Student: The target is cerato-platanin from Boletales.

Target sequence: MKFTTVFVALATFSLHAFALNGPVEVTYNTIYDNPDTPLSATACSNGDNGLQTKGFQTLGDLPTFPFVGGIPGLTWNSPYCGSCWQLSYTSGTTTNTVYVTAVDGAWSFNLSQEAMDTLTGGLAVEKGTVTAVATQVDPSVCGM

Starting antibody Fv: VH: EVQLVQSGPELKKPGASVKVSCKASGYTFTDGTINWVRQAPGQGLEWMGWIMVGIGKPTYADDFKGRFVFSLDTSVSTAYLQISSLKAEDTAVYYCERGRRFENWGQGTLVTVSS VL: DIQVTQSPSSLSASVGDRVTITCITSTDVIGSRNWYQQKPGKVPKLLISGIFRLQPGVPSRFSGSGSGTDFTLTISSLQPEDVATYYCLQTFAGPATFGQGTKVEIK

A model of the two together, with the target as the first chain:
Amino acid sequence: MKFTTVFVALATFSLHAFALNGPVEVTYNTIYDNPDTPLSATACSNGDNGLQTKGFQTLGDLPTFPFVGGIPGLTWNSPYCGSCWQLSYTSGTTTNTVYVTAVDGAWSFNLSQEAMDTLTGGLAVEKGTVTAVATQVDPSVCGM
Amino acid sequence: EVQLVQSGPELKKPGASVKVSCKASGYTFTDGTINWVRQAPGQGLEWMGWIMVGIGKPTYADDFKGRFVFSLDTSVSTAYLQISSLKAEDTAVYYCERGRRFENWGQGTLVTVSS
Amino acid sequence: DIQVTQSPSSLSASVGDRVTITCITSTDVIGSRNWYQQKPGKVPKLLISGIFRLQPGVPSRFSGSGSGTDFTLTISSLQPEDVATYYCLQTFAGPATFGQGTKVEIK
């Protein structure tokens, strides 16, 4: 009688954020241009992952302000609160790259107008919506 | 109207200390940051660092780690810059500034260090 | 650390001339890129934020442009009241770096 011991290798699952990496829609809202906009009015208010818990009170307190905005799927106390996103927009031969801090939920990457103008070369109002390439990066790149 | 009112000019000898005040009004003092900027005579603007007023957390530029200390008294809406062991090269105008856009400046405080 | 090089260090131009001041950064990642005017004995005044955004009350002859590592301030028609020193600012995630300044004079 032959006994075979089979070791089943358990795959270790690292808790990685599921990325919104790749092509994304970018819009703007001027509420994110206001340095006095309270974080208590955003999905990243209180809770263990909230930005008030980390000592930030308004958007103007954030290191990348006014490069801030909402991202898809972010809800109250999301682990995406304070996440850092590289956005690259290409028009013709010009590529602009910005880093934005996620502070809220939105249906798109919804930025300050200043951040979208910087990304698009001044075309936020004219375009209304653009497609950019998003890549999540380490929060320390946004000073988080 | 946002206003930042700084303390008057200081004349000091090398080795002394100075404390520059910056009194804020026209907004909720704890809801922002205060930057400090140095301008030596005839020279350009130089960012020294900032303090997050809500939690009292300072961040210093590399050249200003050591003798330069940012502090607060929130009961009187005032930020402070303290410079210890003053050197002649510390002679400058020191500005406080509110926010990330550097748009609301104090009037500046001249600190003169001479023997 | 982010390096910022501003040019020219000074310029002299006639009333009505087009003037261009340039800052070049050590990074192509775009953070806040601002322009300031400082007159002697005065505090700096913000003219342009985020490369392009003209501040309220700033005359329309001032404009900004830039991409990649470069950003510029343009005065389309120099006026006597524009005599000042101009500074760029590059910020990113906390640190801020001013350009060395450009002194603008009327010849």

All structures and binding effects discussed here are computed predictions, and none is a measurement.

With each chain numbered sequentially, what does light F92Y in CDR-L3 do?

Tutor: Predicted affinity stays about the same. Light F92 rests against target Y99 and V141. Tyrosine keeps the Y99 contact but trades packing on V141 for a hydrogen bond to its backbone. The exchange seems to be an even one, and the starting sequence remains the working design.

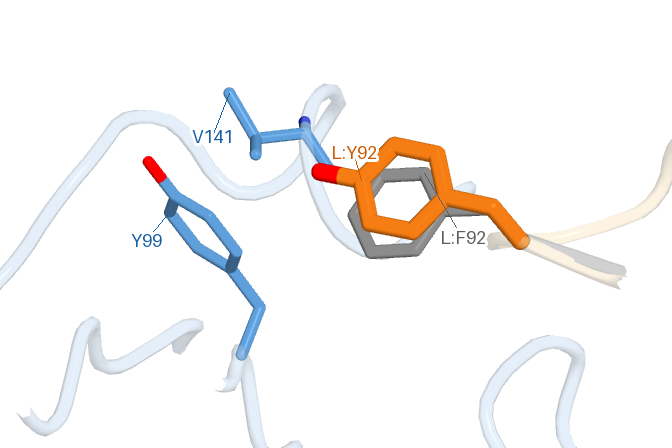
Light F92Y beside target Y99 and V141, with the old side chain in gray, the new one in orange and target residues in blue. Here and below, any dashes link polar atoms that lie close in one sampled model; the description keeps to bonds found in a majority of the models.

Student: What about light G31M in CDR-L1?

Tutor: Predicted binding is weaker. The glycine only grazes target F67, while methionine lies against T64, F67 and Y99. More contact need not mean a better fit: a side chain here may crowd the interface or cost the loop a shape that glycine allows. The glycine stays.

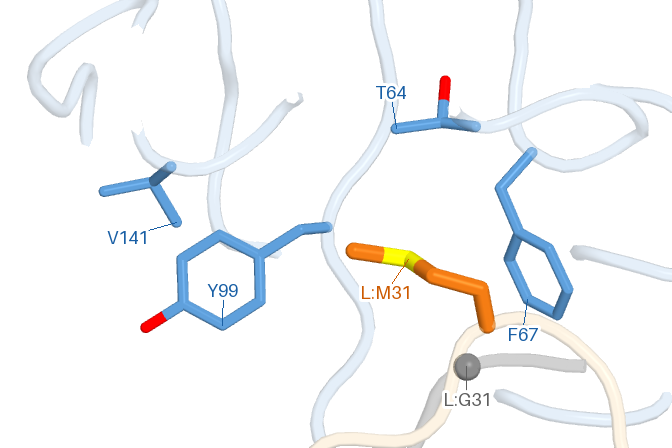
Light G31M with target T64, F67, Y99 and V141.

Student: How does light G94N in CDR-L3 fare?

Tutor: Predicted affinity falls sharply. The glycine makes only a glancing contact with target P63, and the mutant cannot be placed reliably on the target, so its contacts are unknown. The loop may need glycine's small size or backbone freedom. The mutation is dropped.

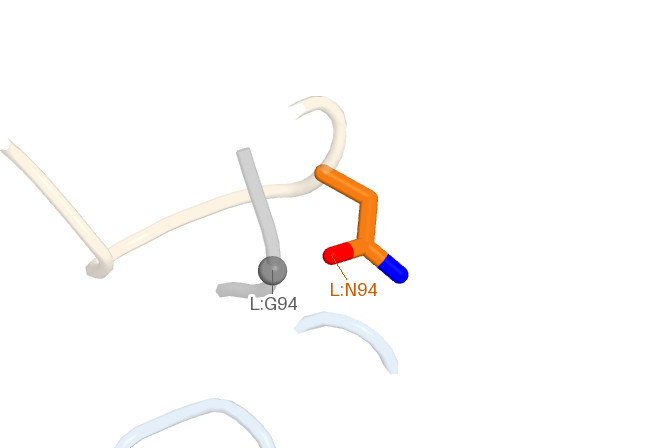
Light G94N, with no target residue near enough to be drawn.

Student: And light F52T in CDR-L2?

Tutor: Predicted binding is much weaker. The phenylalanine lies over target D117, G121 and G122, where the glycines leave backbone exposed for a flat ring to cover. The mutant has no trustworthy bound structure, but a short, polar threonine probably cannot replace that cover. Phenylalanine stays.

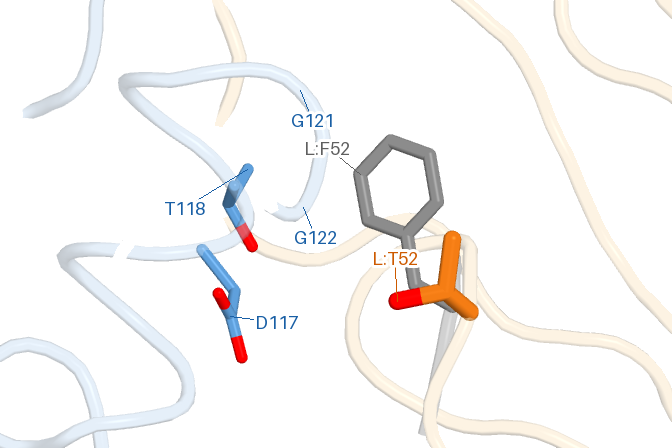
Light F52T with target D117, T118, G121 and G122.

Student: What happens with heavy D31S in CDR-H1?

Tutor: Predicted affinity rises. Aspartate sits against target T58, whereas serine hydrogen-bonds to it. Elsewhere, heavy R101 gains a salt bridge with target D33, and the light G50 backbone gains a hydrogen bond to target T118. Removing a negative charge near target D61 may also help. This mutant becomes the working design.

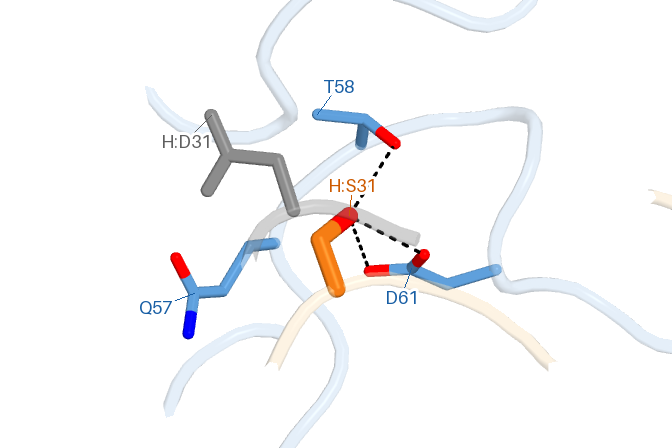
Heavy D31S with target Q57, T58 and D61.

Student: On that background, what does light G31L do?

Tutor: It brings a large fall in predicted affinity. Glycine brushes target F67 and T118, while leucine presses on T64 and Y99. The salt bridges from heavy R98 and R101 to target D36 and D33 disappear, as does the contact between light F92 and target V141. As with methionine, bulk here may push the partners out of alignment, and glycine is kept.

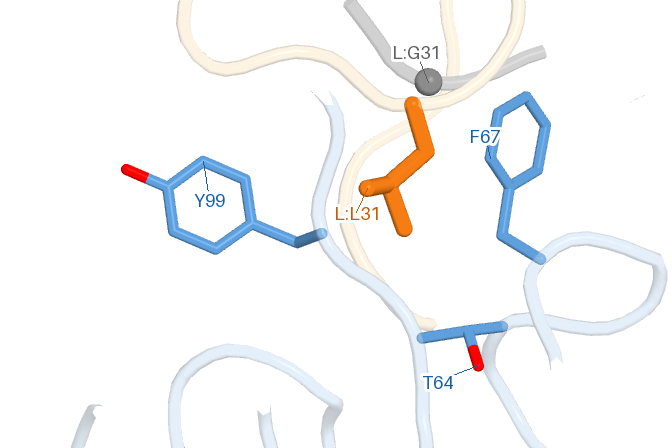
Light G31L with target T64, F67 and Y99.

Student: What does light F52T do with heavy S31 present?

Tutor: Predicted binding is weaker than for the working design. The ring covers target D117, T118, G121 and G122, whereas threonine makes no lasting contact. Heavy S31 shifts from target T58 to Q57, and heavy R101 loses its salt bridge to target D33. Losses on both backgrounds suggest that the ring is an anchor, and it is retained.

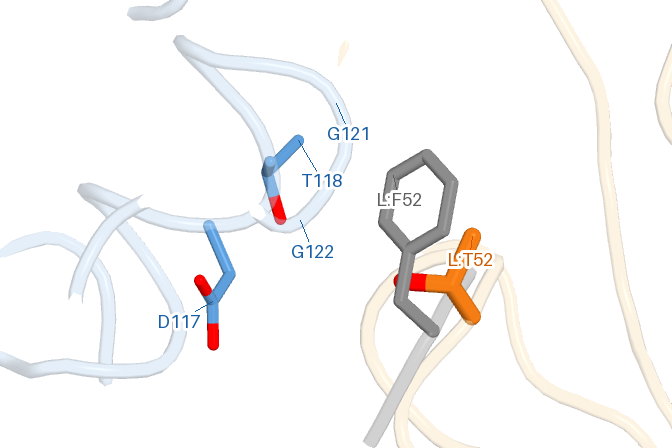
Light F52T beside target D117, T118, G121 and G122.

Student: How about heavy S31F?

Tutor: Predicted affinity is essentially unchanged. Serine's hydrogen bond to target T58 gives way to ring packing against G55, F56 and Q57, while heavy R101 loses its salt bridge with target D33. The gains and losses may cancel, and the working design keeps serine.

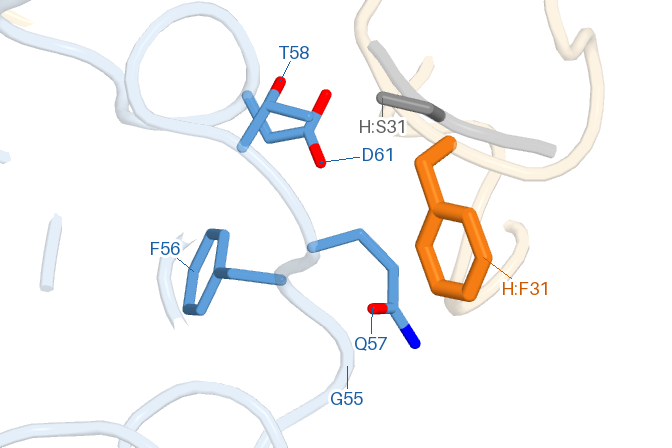
Heavy S31F with target G55, F56, Q57, T58 and D61.

Student: What comes of heavy R100M in CDR-H3?

Tutor: Predicted affinity falls. Arginine lies against target F65, but methionine settles on P63 instead. Heavy R98 and R101 lose their salt bridges to target D36 and D33, and the light G50 backbone loses its bond to target T118. The arginine may help position the loop so its neighbors reach those acids, and it stays.

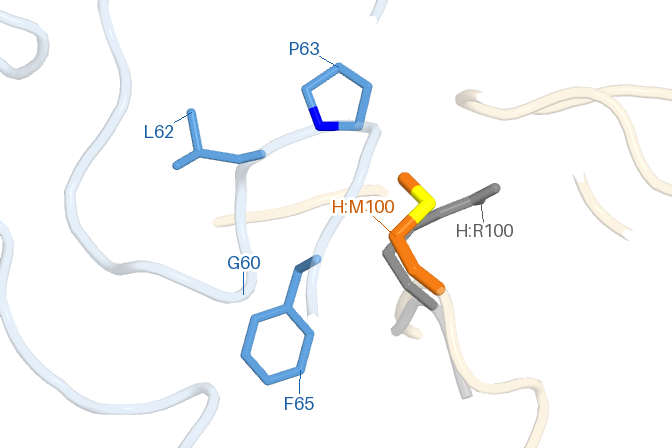
Heavy R100M with target G60, L62, P63 and F65.

Student: And light V29T in CDR-L1?

Tutor: There is little change in predicted binding. Valine nestles against target Y99, while the similarly sized but more polar threonine just skims T97 and Y99. Light I30 loses its packing on target N96 and its backbone hydrogen bond with T97, perhaps offset by a new bond from light S32 to target E114. Heavy S31 also moves from target T58 to Q57. Valine is kept.

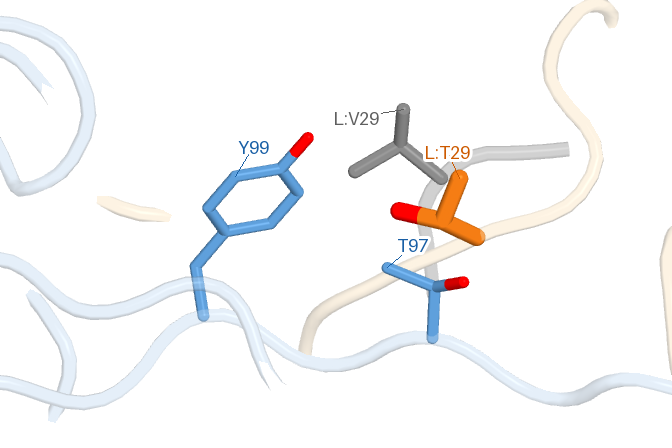
Light V29T with target T97 and Y99.

Student: What does heavy I55R in CDR-H2 do?

Tutor: Predicted binding is stronger. In the working design, isoleucine has no consistent contact with the target, and arginine only just reaches target K54 and F56. Heavy S31 trades its bond to target T58 for packing on Q57, and light G50 loses its bond to target T118. These contacts do not explain the gain, though a polar side chain may suit the edge of the interface. The working design now carries heavy D31S and I55R.

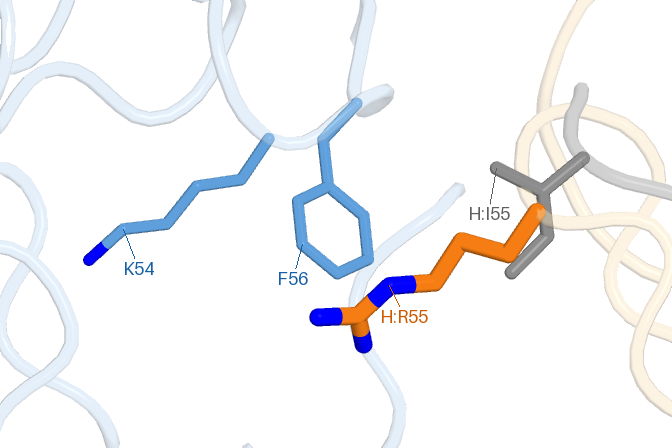
Heavy I55R with target K54 and F56.

Student: How does light F92L fare?

Tutor: With leucine, predicted affinity rises. Phenylalanine touches target Y99 and V141, and leucine keeps only Y99. Heavy R55 gains packing on target G55, while heavy S31 loses a hydrogen bond to target D61. Since tyrosine makes little difference on the starting background, a smaller hydrophobic group may fit beside target Y99 more comfortably than either ring. Light F92L joins the working design.

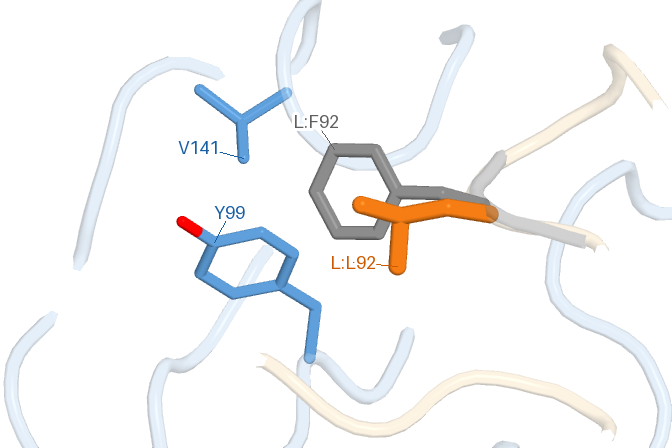
Light F92L with target Y99 and V141.

Student: What about light G94D?

Tutor: Predicted binding is far weaker. Glycine lightly touches target P63, and aspartate finds no stable partner. Heavy M52, R55 and R100 lose their packing on target P63, G55 and F65, respectively. Hydrogen bonds return from heavy S31 to target D61 and from light G50 to target T118, but do not compensate. Together with asparagine, this suggests a need for glycine's size or flexibility, and glycine stays.

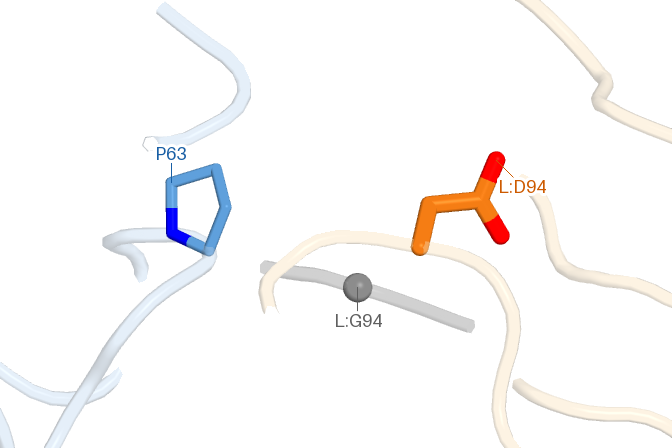
Light G94D with target P63.

Student: What is the effect of heavy S31I?

Tutor: Predicted affinity holds roughly level. Serine contacts target Q57, and the larger isoleucine reaches both Q57 and T58. Heavy R100 gains contact with target G60, but heavy M52 leaves target P63 and light S49 loses its hydrogen bond to target E114. The position appears tolerant of varied uncharged side chains, and serine remains.

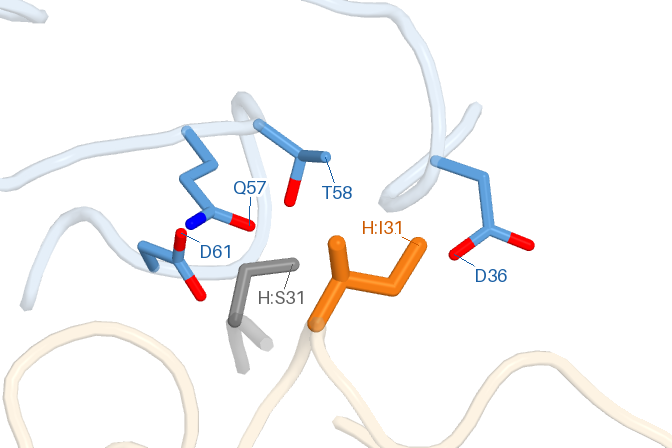
Heavy S31I with target D36, Q57, T58 and D61.

Student: And light I51W in CDR-L2?

Tutor: Predicted affinity falls steeply. Isoleucine grazes target T118, tryptophan grazes N96 instead, and light S49 loses its bond to target E114. That bond also disappears with heavy S31I at little cost, so the contacts do not account for so large a fall. The bulky ring may distort the loop. Isoleucine is kept.

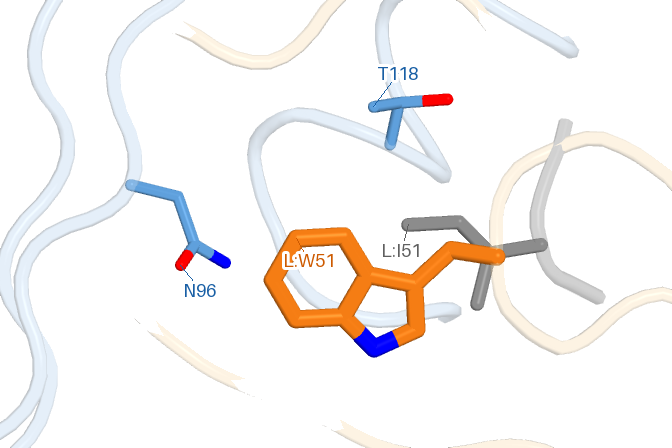
Light I51W with target N96 and T118.

Student: What does light G50K do in the same loop?

Tutor: It makes predicted binding much weaker. The glycine backbone hydrogen-bonds to target E114, and the mutant yields no dependable bound arrangement. Lysine might seem a natural partner for glutamate, but such a close backbone approach probably leaves no room for it. The mutation is dropped.

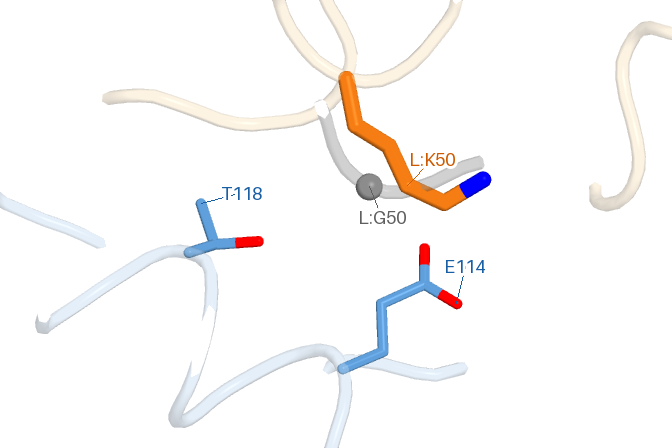
Light G50K with target E114 and T118.

Student: How about light D28S in CDR-L1?

Tutor: Predicted binding is about as strong as before. Both side chains only skim target T97, which suggests that the charge matters little here. Heavy R100 gains contact with target G60, while heavy M52 and R55 lose contact with target P63 and F56, respectively. The working design is unchanged.

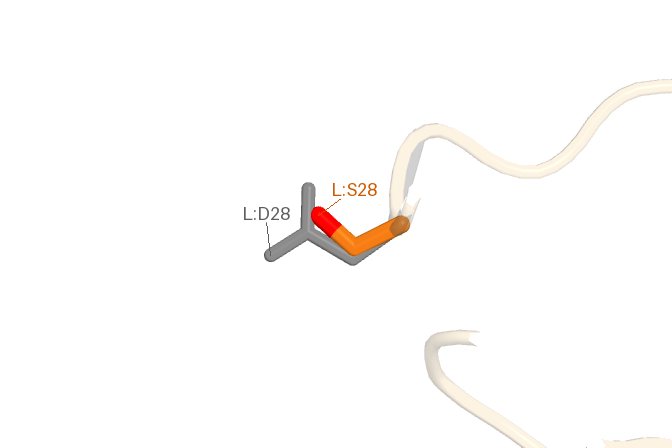
Light D28S, with no target residue close enough to be drawn.

Student: Which design is best overall?

Tutor: The one carrying heavy D31S, heavy I55R and light F92L. Its predicted binding is far stronger than that of the starting design, and its interface is modelled with confidence.

Final sequence: VH: EVQLVQSGPELKKPGASVKVSCKASGYTFTSGTINWVRQAPGQGLEWMGWIMVGRGKPTYADDFKGRFVFSLDTSVSTAYLQISSLKAEDTAVYYCERGRRFENWGQGTLVTVSS VL: DIQVTQSPSSLSASVGDRVTITCITSTDVIGSRNWYQQKPGKVPKLLISGIFRLQPGVPSRFSGSGSGTDFTLTISSLQPEDVATYYCLQTLAGPATFGQGTKVEIK

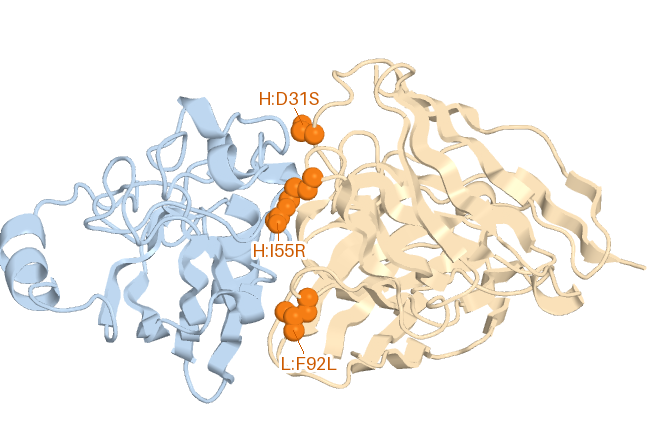
The whole final complex, with the target in pale blue, the binder in pale orange and the side chains that differ from the start as orange spheres.

Student: What does this target want from a binder?

Tutor: The predictions favor positive charges and hydrogen-bond donors facing its acids. Heavy R98 pairs with target D36, while heavy R101 and light R53 each pair with target D33 and E114. Light S49, in the framework, and the light G50 backbone also bond to target E114, and the heavy G32 backbone bonds to target D61.

They also favor well-fitted packing. The ring of light F52 covers target D117, G121 and G122. Light V29 and L92 meet target Y99, with leucine preferred to phenylalanine at light 92. Arginine is preferred to methionine at heavy 100, against target F65. Light I30 pairs backbones with target T97, light A93 touches target C142, and heavy W50 and M52 cover target P63, though no mutant tests these positions.

Near target K54 to T58, the predictions favor arginine over isoleucine at heavy 55 and an uncharged residue at heavy 31, where serine, phenylalanine and isoleucine fare similarly. Threonine at light 29 and serine at light 28 are tolerated without clear gain.

What the predictions disfavor is trading the light F52 ring for a small polar group, putting tryptophan at light 51, or replacing the glycines at light 31, 50 and 94. Every replacement tried at those glycines lowers predicted affinity, even when the new side chain adds contacts.